# Reading the substitutions in a minibinder against a Chitinophaga membrane protein

The target is a putative membrane protein from Chitinophaga: MKNLQNFYRGLILLFILFSCNNNKSPDSVKSAKDSNAMKIRNERTIKQPTDTLALIPTKADADFLVNAASGGMMEVQLGQLAQTNSTNKRVKAFGAMMVKDHGERNEKLKALASSKNITLPIAISNRQQKIVKSLQKRKGADFDRAYIRTMVSDHKGDIKDFEKEGSKGTDPQIMAFANNNLEMLHKHLDSAYILQNVLGIYDTKKIYPPLKLTYH

The starting design is an 89-residue minibinder: MEIKEIAKELLKEIFKNIGVEVPEDKELEELVEKLMEEKPQRMKVKYIDKKGEEKEKKIYLLMVIPYDEEENPKKIVVRVNEKYYILEL

Backbone model:
Amino acid sequence: MKNLQNFYRGLILLFILFSCNNNKSPDSVKSAKDSNAMKIRNERTIKQPTDTLALIPTKADADFLVNAASGGMMEVQLGQLAQTNSTNKRVKAFGAMMVKDHGERNEKLKALASSKNITLPIAISNRQQKIVKSLQKRKGADFDRAYIRTMVSDHKGDIKDFEKEGSKGTDPQIMAFANNNLEMLHKHLDSAYILQNVLGIYDTKKIYPPLKLTYH
Amino acid sequence: MEIKEIAKELLKEIFKNIGVEVPEDKELEELVEKLMEEKPQRMKVKYIDKKGEEKEKKIYLLMVIPYDEEENPKKIVVRVNEKYYILEL
Repeated sequence: MKNLQNFYRGLILLFILFSCNNNKSPDSVKSAKDSNAMKIRNERTIKQPTDTLALIPTKADADFLVNAASGGMMEVQLGQLAQTNSTNKRVKAFGAMMVKDHGERNEKLKALASSKNITLPIAISNRQQKIVKSLQKRKGADFDRAYIRTMVSDHKGDIKDFEKEGSKGTDPQIMAFANNNLEMLHKHLDSAYILQNVLGIYDTKKIYPPLKLTYH
Repeated sequence: MEIKEIAKELLKEIFKNIGVEVPEDKELEELVEKLMEEKPQRMKVKYIDKKGEEKEKKIYLLMVIPYDEEENPKKIVVRVNEKYYILEL
């Protein structure tokens, strides 16, 4: 049937156009934060009793979960990319650890966010997409250098954010999630520092002069 | 000199260079063993400030000893917070 074949061609073309438009979609992280801000404001208005206001997550608590979800998705994507773009056995193993540990954390985060009526982003931020695309272009030692630098910077930021939520958050379950993940984040940063040293990825301005040492 | 002894002497010189009290030999031996296993150390160290007062601070220590294909150590890399000390072997 010619009409059915043209219908399928129309669907394929529409799907291609939709896919192109998705590449230029608004920032998924910003959209999730805006949605949560509106939901939290509405929920505080509807539920009313002051006792229940203390049980509603703040915008800061919601933003923490959104940022953690977005960061975890990027770390899974970059860890997967290490399997194809690195030739270093230890970098590949580090990437596999990122996929496993952040993948498992992302599932727990989804459950927690759902229980709090918090919308999570469906994709990583536009800034994070640029980071992923930049690393996709790199291979071998060039990939390893950029990847490990990114992982050090990213995990330092995550630790700060998780410490802040764990100590200064409002929702006890979100605070507990943050605190319970600090050990994993420190393990990841330690592993990234080890690889930074193994790969010789040093800031030359931070290398101290050789020490005088006599050995035999 | 064994790589462990070289690492120990390097760590002593690093502590002197950053102006902190060098741990007692037994504590230093245990520290070197952990560092050679690539176990980062988060520890309190003592120092004398500009006013002559004894103070404490926390440091992060990490040691890596890369080996070549013949299992010879090439260098000792020690990270102290954001700074590096490198000894070529």

The target site has two parts. A helical surface offers Asp190, Tyr193, Ile194, Gln196, Asn197 and Val198, along with the positively charged Arg90 and Lys156. A loop stretch from Tyr202 to Tyr215 supplies mostly aromatic and hydrophobic contacts. The binder sets its strands against the helical surface, pairs its fourth strand with the loop's backbone, and meets the loop's far end with its first helix.

All structures and binding effects described here are computed predictions, with no laboratory measurement behind them. Each step starts from the best design so far. Substitutions are always in the binder, and residues numbered 90 or above belong to the target.

## Step 1: Met1Leu, Tyr85Phe, Glu88Tyr and Leu89Val

Binder Met1 touches target Tyr215, and Tyr85, in the fourth strand, lies against Tyr208 and Leu211. Glu88 and Leu89 have no lasting partners. Predicted binding is about the same, so the starting design stays.

Leu1 and Phe85 keep the old contacts while the other two remain off the interface, which probably explains the tie.

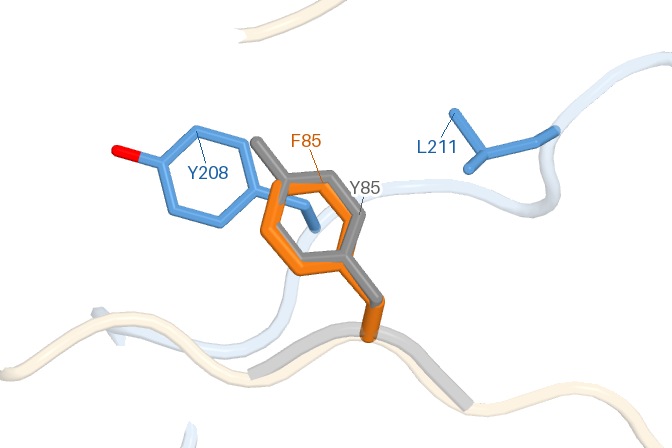
Tyr85Phe, with the old side chain in gray, the new one in orange, and target Tyr208 and Leu211 in blue. In every panel, a dashed line is a polar contact in that particular model; only those that persist from model to model count as bonds in the text.

## Step 2: Lys83Glu and Glu88Phe

In the fourth strand, Lys83 rests on target Tyr208 and hydrogen-bonds to it, while Glu88 is free. Computed binding hardly moves, and neither substitution is kept.

Glu83 preserves both interactions, suggesting that they do not depend on charge. Phe88 reaches target Pro210 without evident benefit.

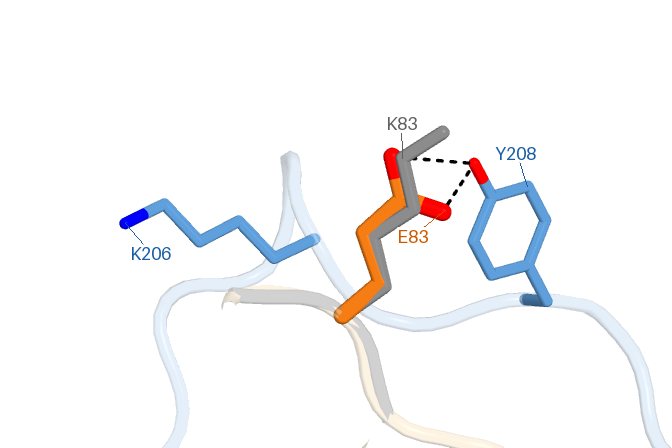
Lys83Glu beside target Lys206 and Tyr208.

## Step 3: Val64Thr

Val64, in the second strand, sits against target Ile194, Asn197 and Val198. The substitution is predicted to strengthen binding and is carried forward.

Threonine has nearly valine's shape, with a hydroxyl replacing one methyl. It stays against Asn197 and Val198 and adds a hydrogen bond to Asn197, the likely source of the gain. Binder Glu82 also gains a salt bridge to Lys206, though that appears in step 1 without a net benefit.

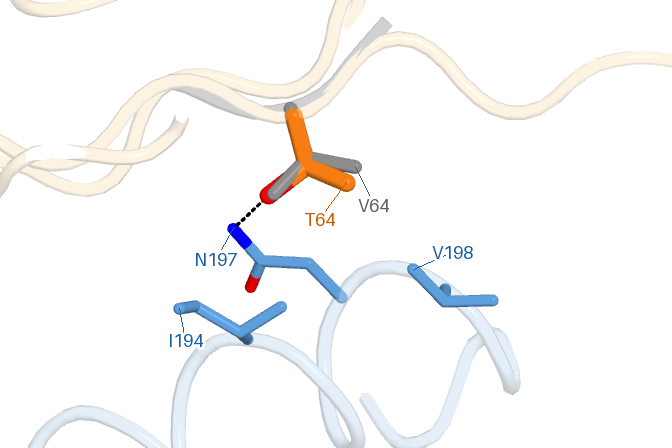
Val64Thr with target Ile194, Asn197 and Val198.

## Step 4: Asn17Pro and Arg42Ala

Asn17, in the first helix, touches target Leu211, and Arg42, in the first strand, forms a salt bridge with Asp190. Predicted binding is far weaker, and the pair is dropped.

The binder can no longer be placed reliably. Proline may disturb the helix and alanine cannot make the salt bridge, so either could be responsible.

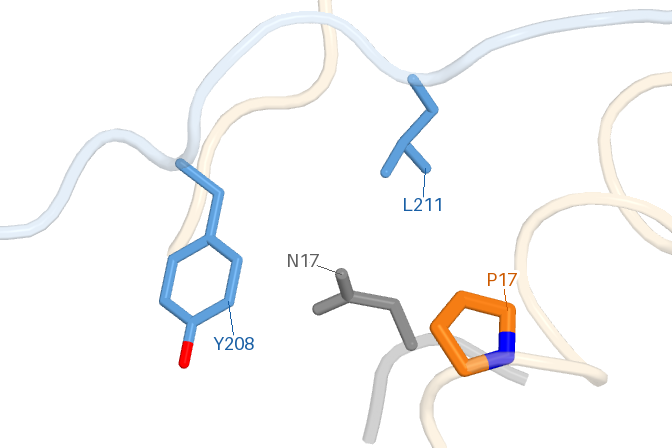
Asn17Pro, overlaid on the earlier design's pose, near target Tyr208 and Leu211.

## Step 5: Glu38Trp, Tyr60Lys, Tyr85Phe and Ile86Phe

Loop residue Glu38 pairs with target Arg90 and touches Ile194. Tyr60 hydrogen-bonds to Asp190 and leans on Tyr193, Tyr85 meets Tyr208 and Leu211, and Ile86 meets Tyr202 and Ile207. Computed binding goes down sharply, so nothing is kept.

The resulting arrangement is too uncertain to read contacts from. Several parts of the interface change at once, and no single substitution can be blamed.

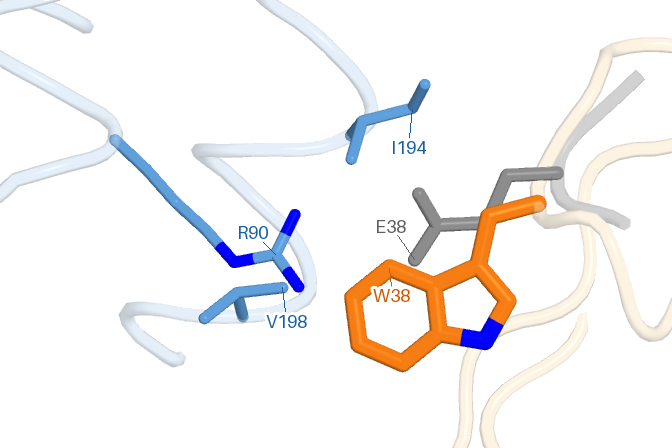
Glu38Trp with target Arg90, Ile194 and Val198.

## Step 6: Glu38Leu

Here Glu38, with its salt bridge to target Arg90 and contact with Ile194, changes alone. Predicted affinity is higher, and Leu38 joins Thr64 in the best design so far.

Leucine gives up the salt bridge but still touches Ile194. An exposed ion pair often contributes little, so a nonpolar neighbour for Ile194 may be worth more here. Contacts also shift elsewhere: binder Arg79 loses both its hydrogen bond to Gln196 and its close approach to the like-charged Lys156.

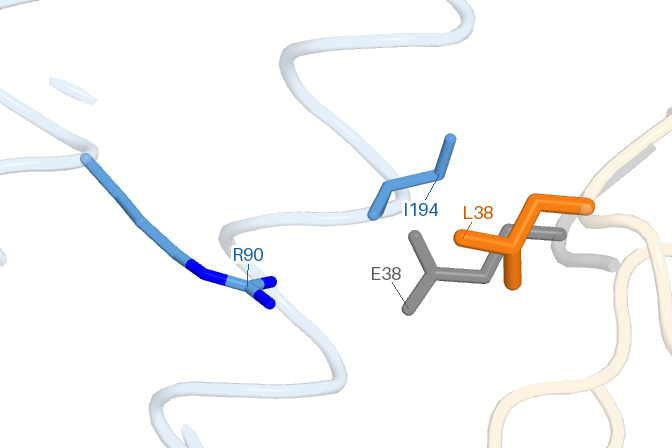
Glu38Leu beside target Arg90 and Ile194.

## Step 7: Tyr85Phe

Tyr85 lies against target Tyr208 and Leu211, and this substitution removes only its hydroxyl. It is expected to hurt binding, so tyrosine stays.

Phenylalanine keeps both partners. Elsewhere, binder Arg79 loses a hydrogen bond to Tyr193 while Arg42 gains one to His186. These contacts do not clearly explain the loss.

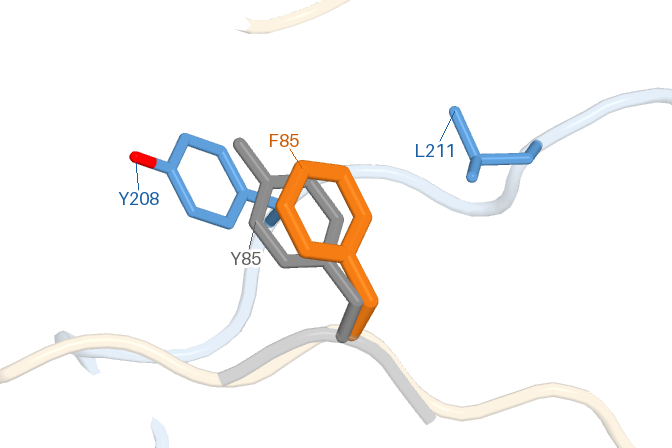
Tyr85Phe against target Tyr208 and Leu211.

## Step 8: Glu13Ala

Glu13 reaches from the first helix to target Leu211. With alanine, predicted affinity is much lower, and Glu13 is retained.

Ala13 only grazes Leu211 and Leu213. Glutamate's longer side chain may help cover these leucines, although the penalty is large for such a modest contact.

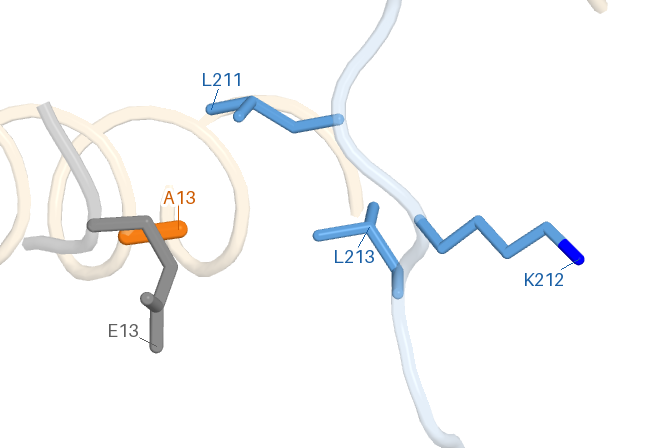
Glu13Ala near target Leu211, Lys212 and Leu213.

## Step 9: Leu62Ile

Leu62, in the second strand, presses against target Tyr193 and Ile194. Computed binding goes down, and the substitution is set aside.

Isoleucine touches the same residues, so the contacts give no clear reason. Branching closer to the backbone may fit less well in this particular design.

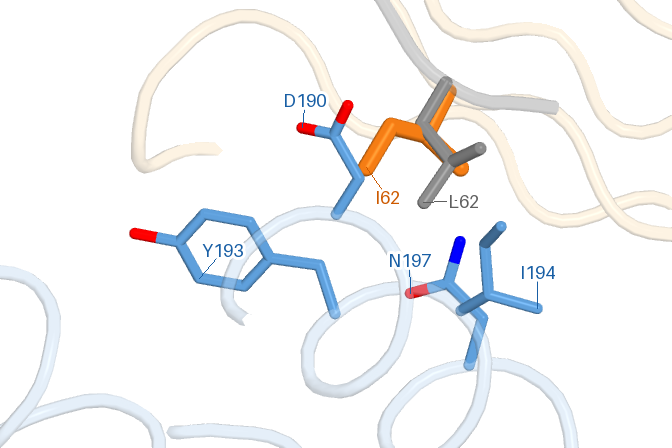
Leu62Ile with target Asp190, Tyr193, Ile194 and Asn197.

## Step 10: Glu33Asp and Tyr85Phe

Glu33, in the second helix, has no stable target contact, while Tyr85 meets Tyr208 and Leu211. Together the substitutions are predicted to weaken binding greatly, and both are discarded.

No dependable bound arrangement emerges. Aspartate suits helices less well than glutamate, which might compound the cost of Phe85 seen in step 7.

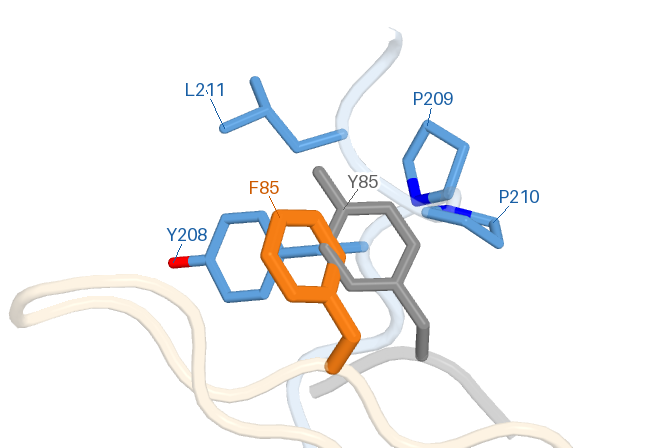
Tyr85Phe with target Tyr208, Pro209, Pro210 and Leu211.

## Step 11: Arg79Gln and Tyr84Gln

Arg79, in the third strand, touches and hydrogen-bonds to target Tyr193. Tyr84, in the fourth, hydrogen-bonds to Gln196, contacts Tyr202, Lys206 and Ile207, and pairs its backbone with Lys206 and Tyr208. Predicted binding is stronger, and both substitutions go forward.

Each glutamine hydrogen-bonds to Asn197, while packing against Tyr193 and Tyr202 and the backbone pairing survive. Amides can both donate and accept hydrogen bonds, so a better match to Asn197 is a plausible cause. The credit belongs to the pair.

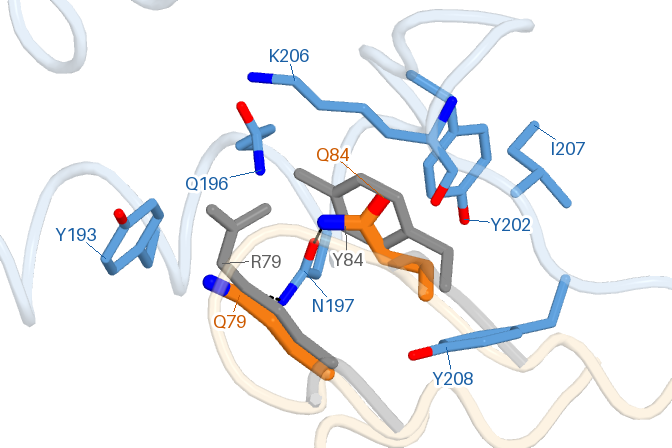
Tyr84Gln and Arg79Gln among target Tyr193, Gln196, Asn197 and Tyr202.

## Step 12: Tyr85Phe

Tyr85, now next to Gln84, still contacts target Tyr208 and Leu211. Predicted affinity is essentially unchanged, and tyrosine remains.

Phe85 again holds the same partners. Set beside step 7, this suggests that the hydroxyl's value depends on the rest of the design.

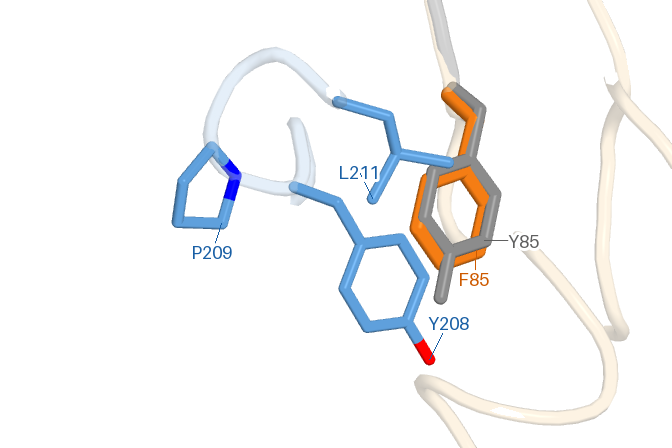
Tyr85Phe beside target Tyr208, Pro209 and Leu211.

## Step 13: Leu10Tyr, Leu38Glu, Leu62Ile and Gln84Arg

Leu10, in the first helix, touches target Leu213, and Leu38 now only brushes Ile194. Leu62 sits on Tyr193 and Ile194, while Gln84 bonds to Asn197 and rests on Tyr202. Computed binding goes up, and all four are adopted.

Tyr10 spans Leu211 and Leu213, and Glu38 restores the Arg90 salt bridge and Ile194 contact. Ile62 keeps leucine's partners. Arg84 hydrogen-bonds to both Gln196 and Asn197, with its backbone pairing intact. Glu38 and Ile62 each fare worse than leucine in the earlier single comparisons, so either the other substitutions outweigh them or their context has changed.

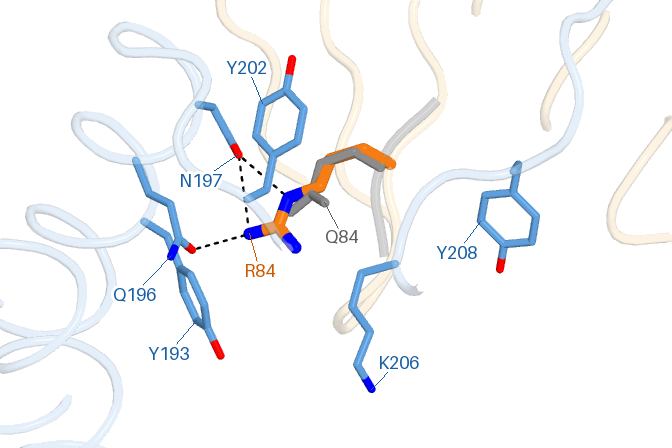
Gln84Arg with target Gln196, Asn197, Tyr202, Lys206 and Tyr208.

## Step 14: Tyr85Met

The ring of Tyr85 spans target Tyr208 and Leu211. Methionine is predicted to weaken binding and is not kept.

Met85 holds Tyr208 but loses Leu211. A broad, rigid ring seems better able to cover both than a flexible chain.

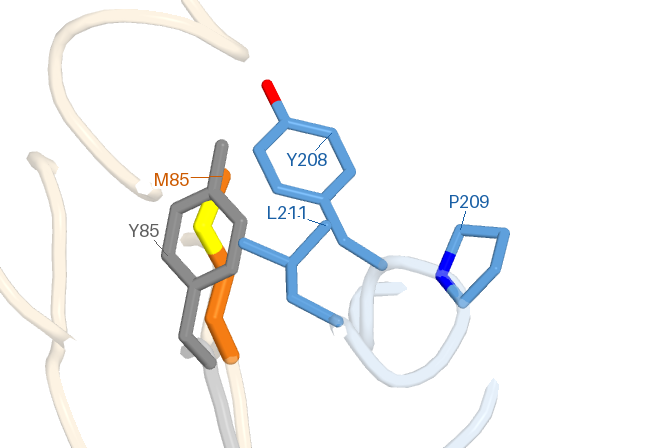
Tyr85Met near target Tyr208, Pro209 and Leu211.

## Step 15: Glu13Ala, Asn17Phe, Gln79Lys and Arg84Tyr

Glu13 now only skims target Leu211, Lys212 and Leu213, and Asn17 touches Leu211. Gln79 and Arg84 both hydrogen-bond to Asn197, with Arg84 also reaching Gln196. Predicted affinity is far lower, so the set is rejected.

Ala13 makes little contact, Phe17 adds Tyr208, Lys79 stays on Tyr193, and Tyr84 recovers its original contacts. Neither Lys79 nor Tyr84 bonds to Asn197. That loss may matter, but Glu13Ala, costly alone in step 8, could also account for the drop.

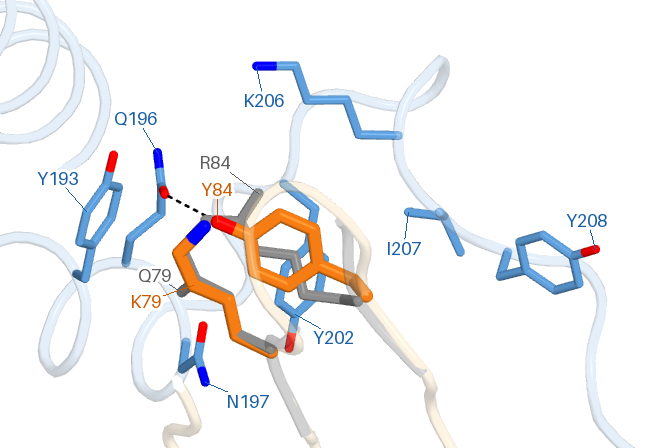
Arg84Tyr and Gln79Lys among target Tyr193, Gln196, Asn197 and Tyr202.

## Step 16: Pro40Leu, Thr64Ile, Pro66Tyr and Tyr85Ile

The loop residues Pro40 and Pro66 touch target Asp190 and Val198, respectively. Thr64 lies against Ile194, Asn197 and Val198, and Tyr85 against Tyr208 and Leu211. The combination is expected to hurt binding badly and is dropped.

The binder's position becomes uncertain. Looser loops, the lost hydroxyl at 64 and the missing ring at 85 are all possible causes.

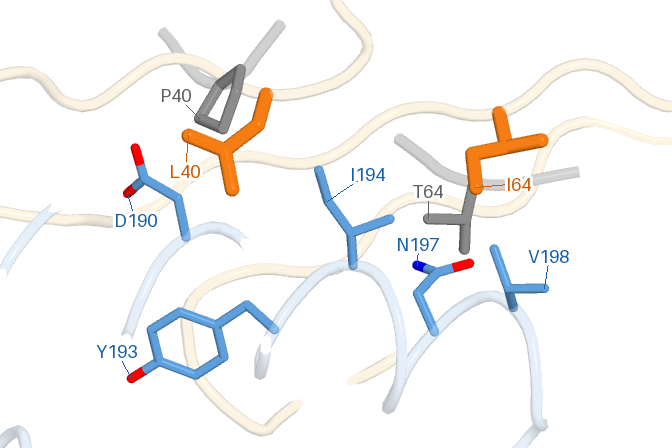
Thr64Ile and Pro40Leu with target Asp190, Ile194, Asn197 and Val198.

## Step 17: Glu38Lys

Glu38 pairs with target Arg90 and touches Ile194. Predicted binding is weaker with lysine, so glutamate stays.

Lys38 puts a positive charge near Arg90 and loses Ile194. Since neutral leucine does well in step 6, repulsion or lost packing is a likelier cause than the missing salt bridge alone.

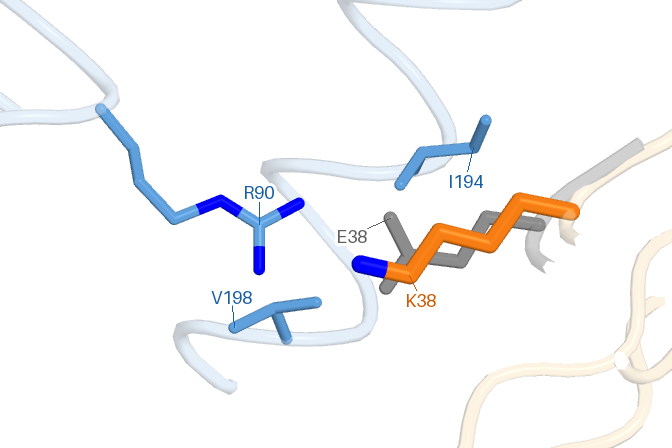
Glu38Lys near target Arg90, Ile194 and Val198.

## Step 18: Glu29Asp and Arg84Glu

Glu29, in the second helix, has no regular target partner, while Arg84 hydrogen-bonds to Gln196 and Asn197. Computed binding goes down, and neither substitution is adopted.

Glu84 retains Tyr202 and the backbone pairing but loses the bonds to Gln196 and Asn197. That is the likely cost, though Asp29 may also unsettle its helix.

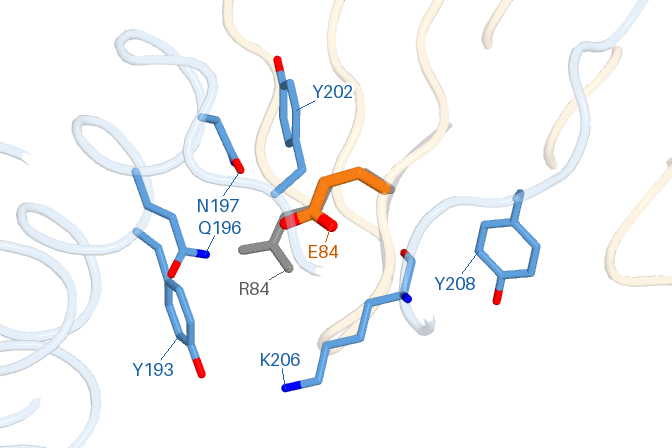
Arg84Glu with target Gln196, Asn197, Tyr202, Lys206 and Tyr208.

## The resulting design

The best design overall comes from step 13: MEIKEIAKEYLKEIFKNIGVEVPEDKELEELVEKLMEEKPQRMKVKYIDKKGEEKEKKIYLIMTIPYDEEENPKKIVVQVNEKRYILEL

It differs from the start by Leu10Tyr, Leu62Ile, Val64Thr, Arg79Gln and Tyr84Arg. Its predicted binding is far stronger than the starting design's, and its interface is modelled with confidence.

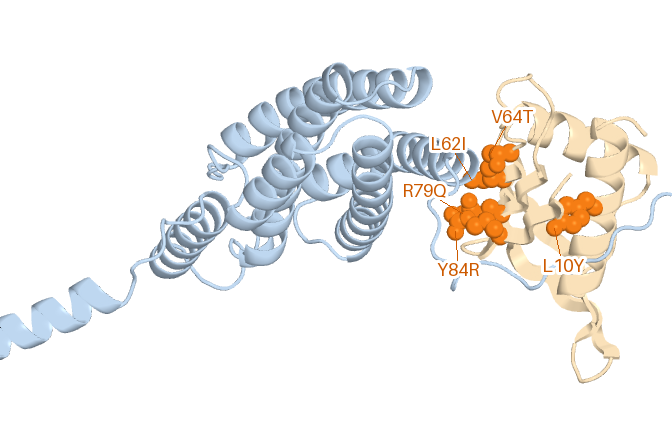
The final complex, with the target in pale blue, the binder in pale orange, and side chains that differ from the start as orange spheres.

## What this target wants from a binder

The predictions favor polar partners around target Gln196 and Asn197: threonine at binder position 64, glutamine at 79, and arginine or glutamine at 84, whose backbone also pairs with Lys206 and Tyr208. Of these, only threonine's benefit is shown in isolation.

Along the target loop, they favor an aromatic ring at binder position 85, most reliably tyrosine, and glutamate over alanine at 13. Tyr10 covers Leu211 and Leu213, though its own contribution is unknown. On the helical surface, every retained design has binder Arg42 and Tyr60 at Asp190, and a hydrophobic residue at 62 against Tyr193 and Ile194. Position 38 accepts leucine or glutamate.

The predictions argue against lysine next to target Arg90, alanine at binder position 13 and methionine at 85. More tentatively, since these come only in combinations, they disfavor glutamate at 84, proline or aspartate in the helices, and replacing the loop prolines at 40 and 66.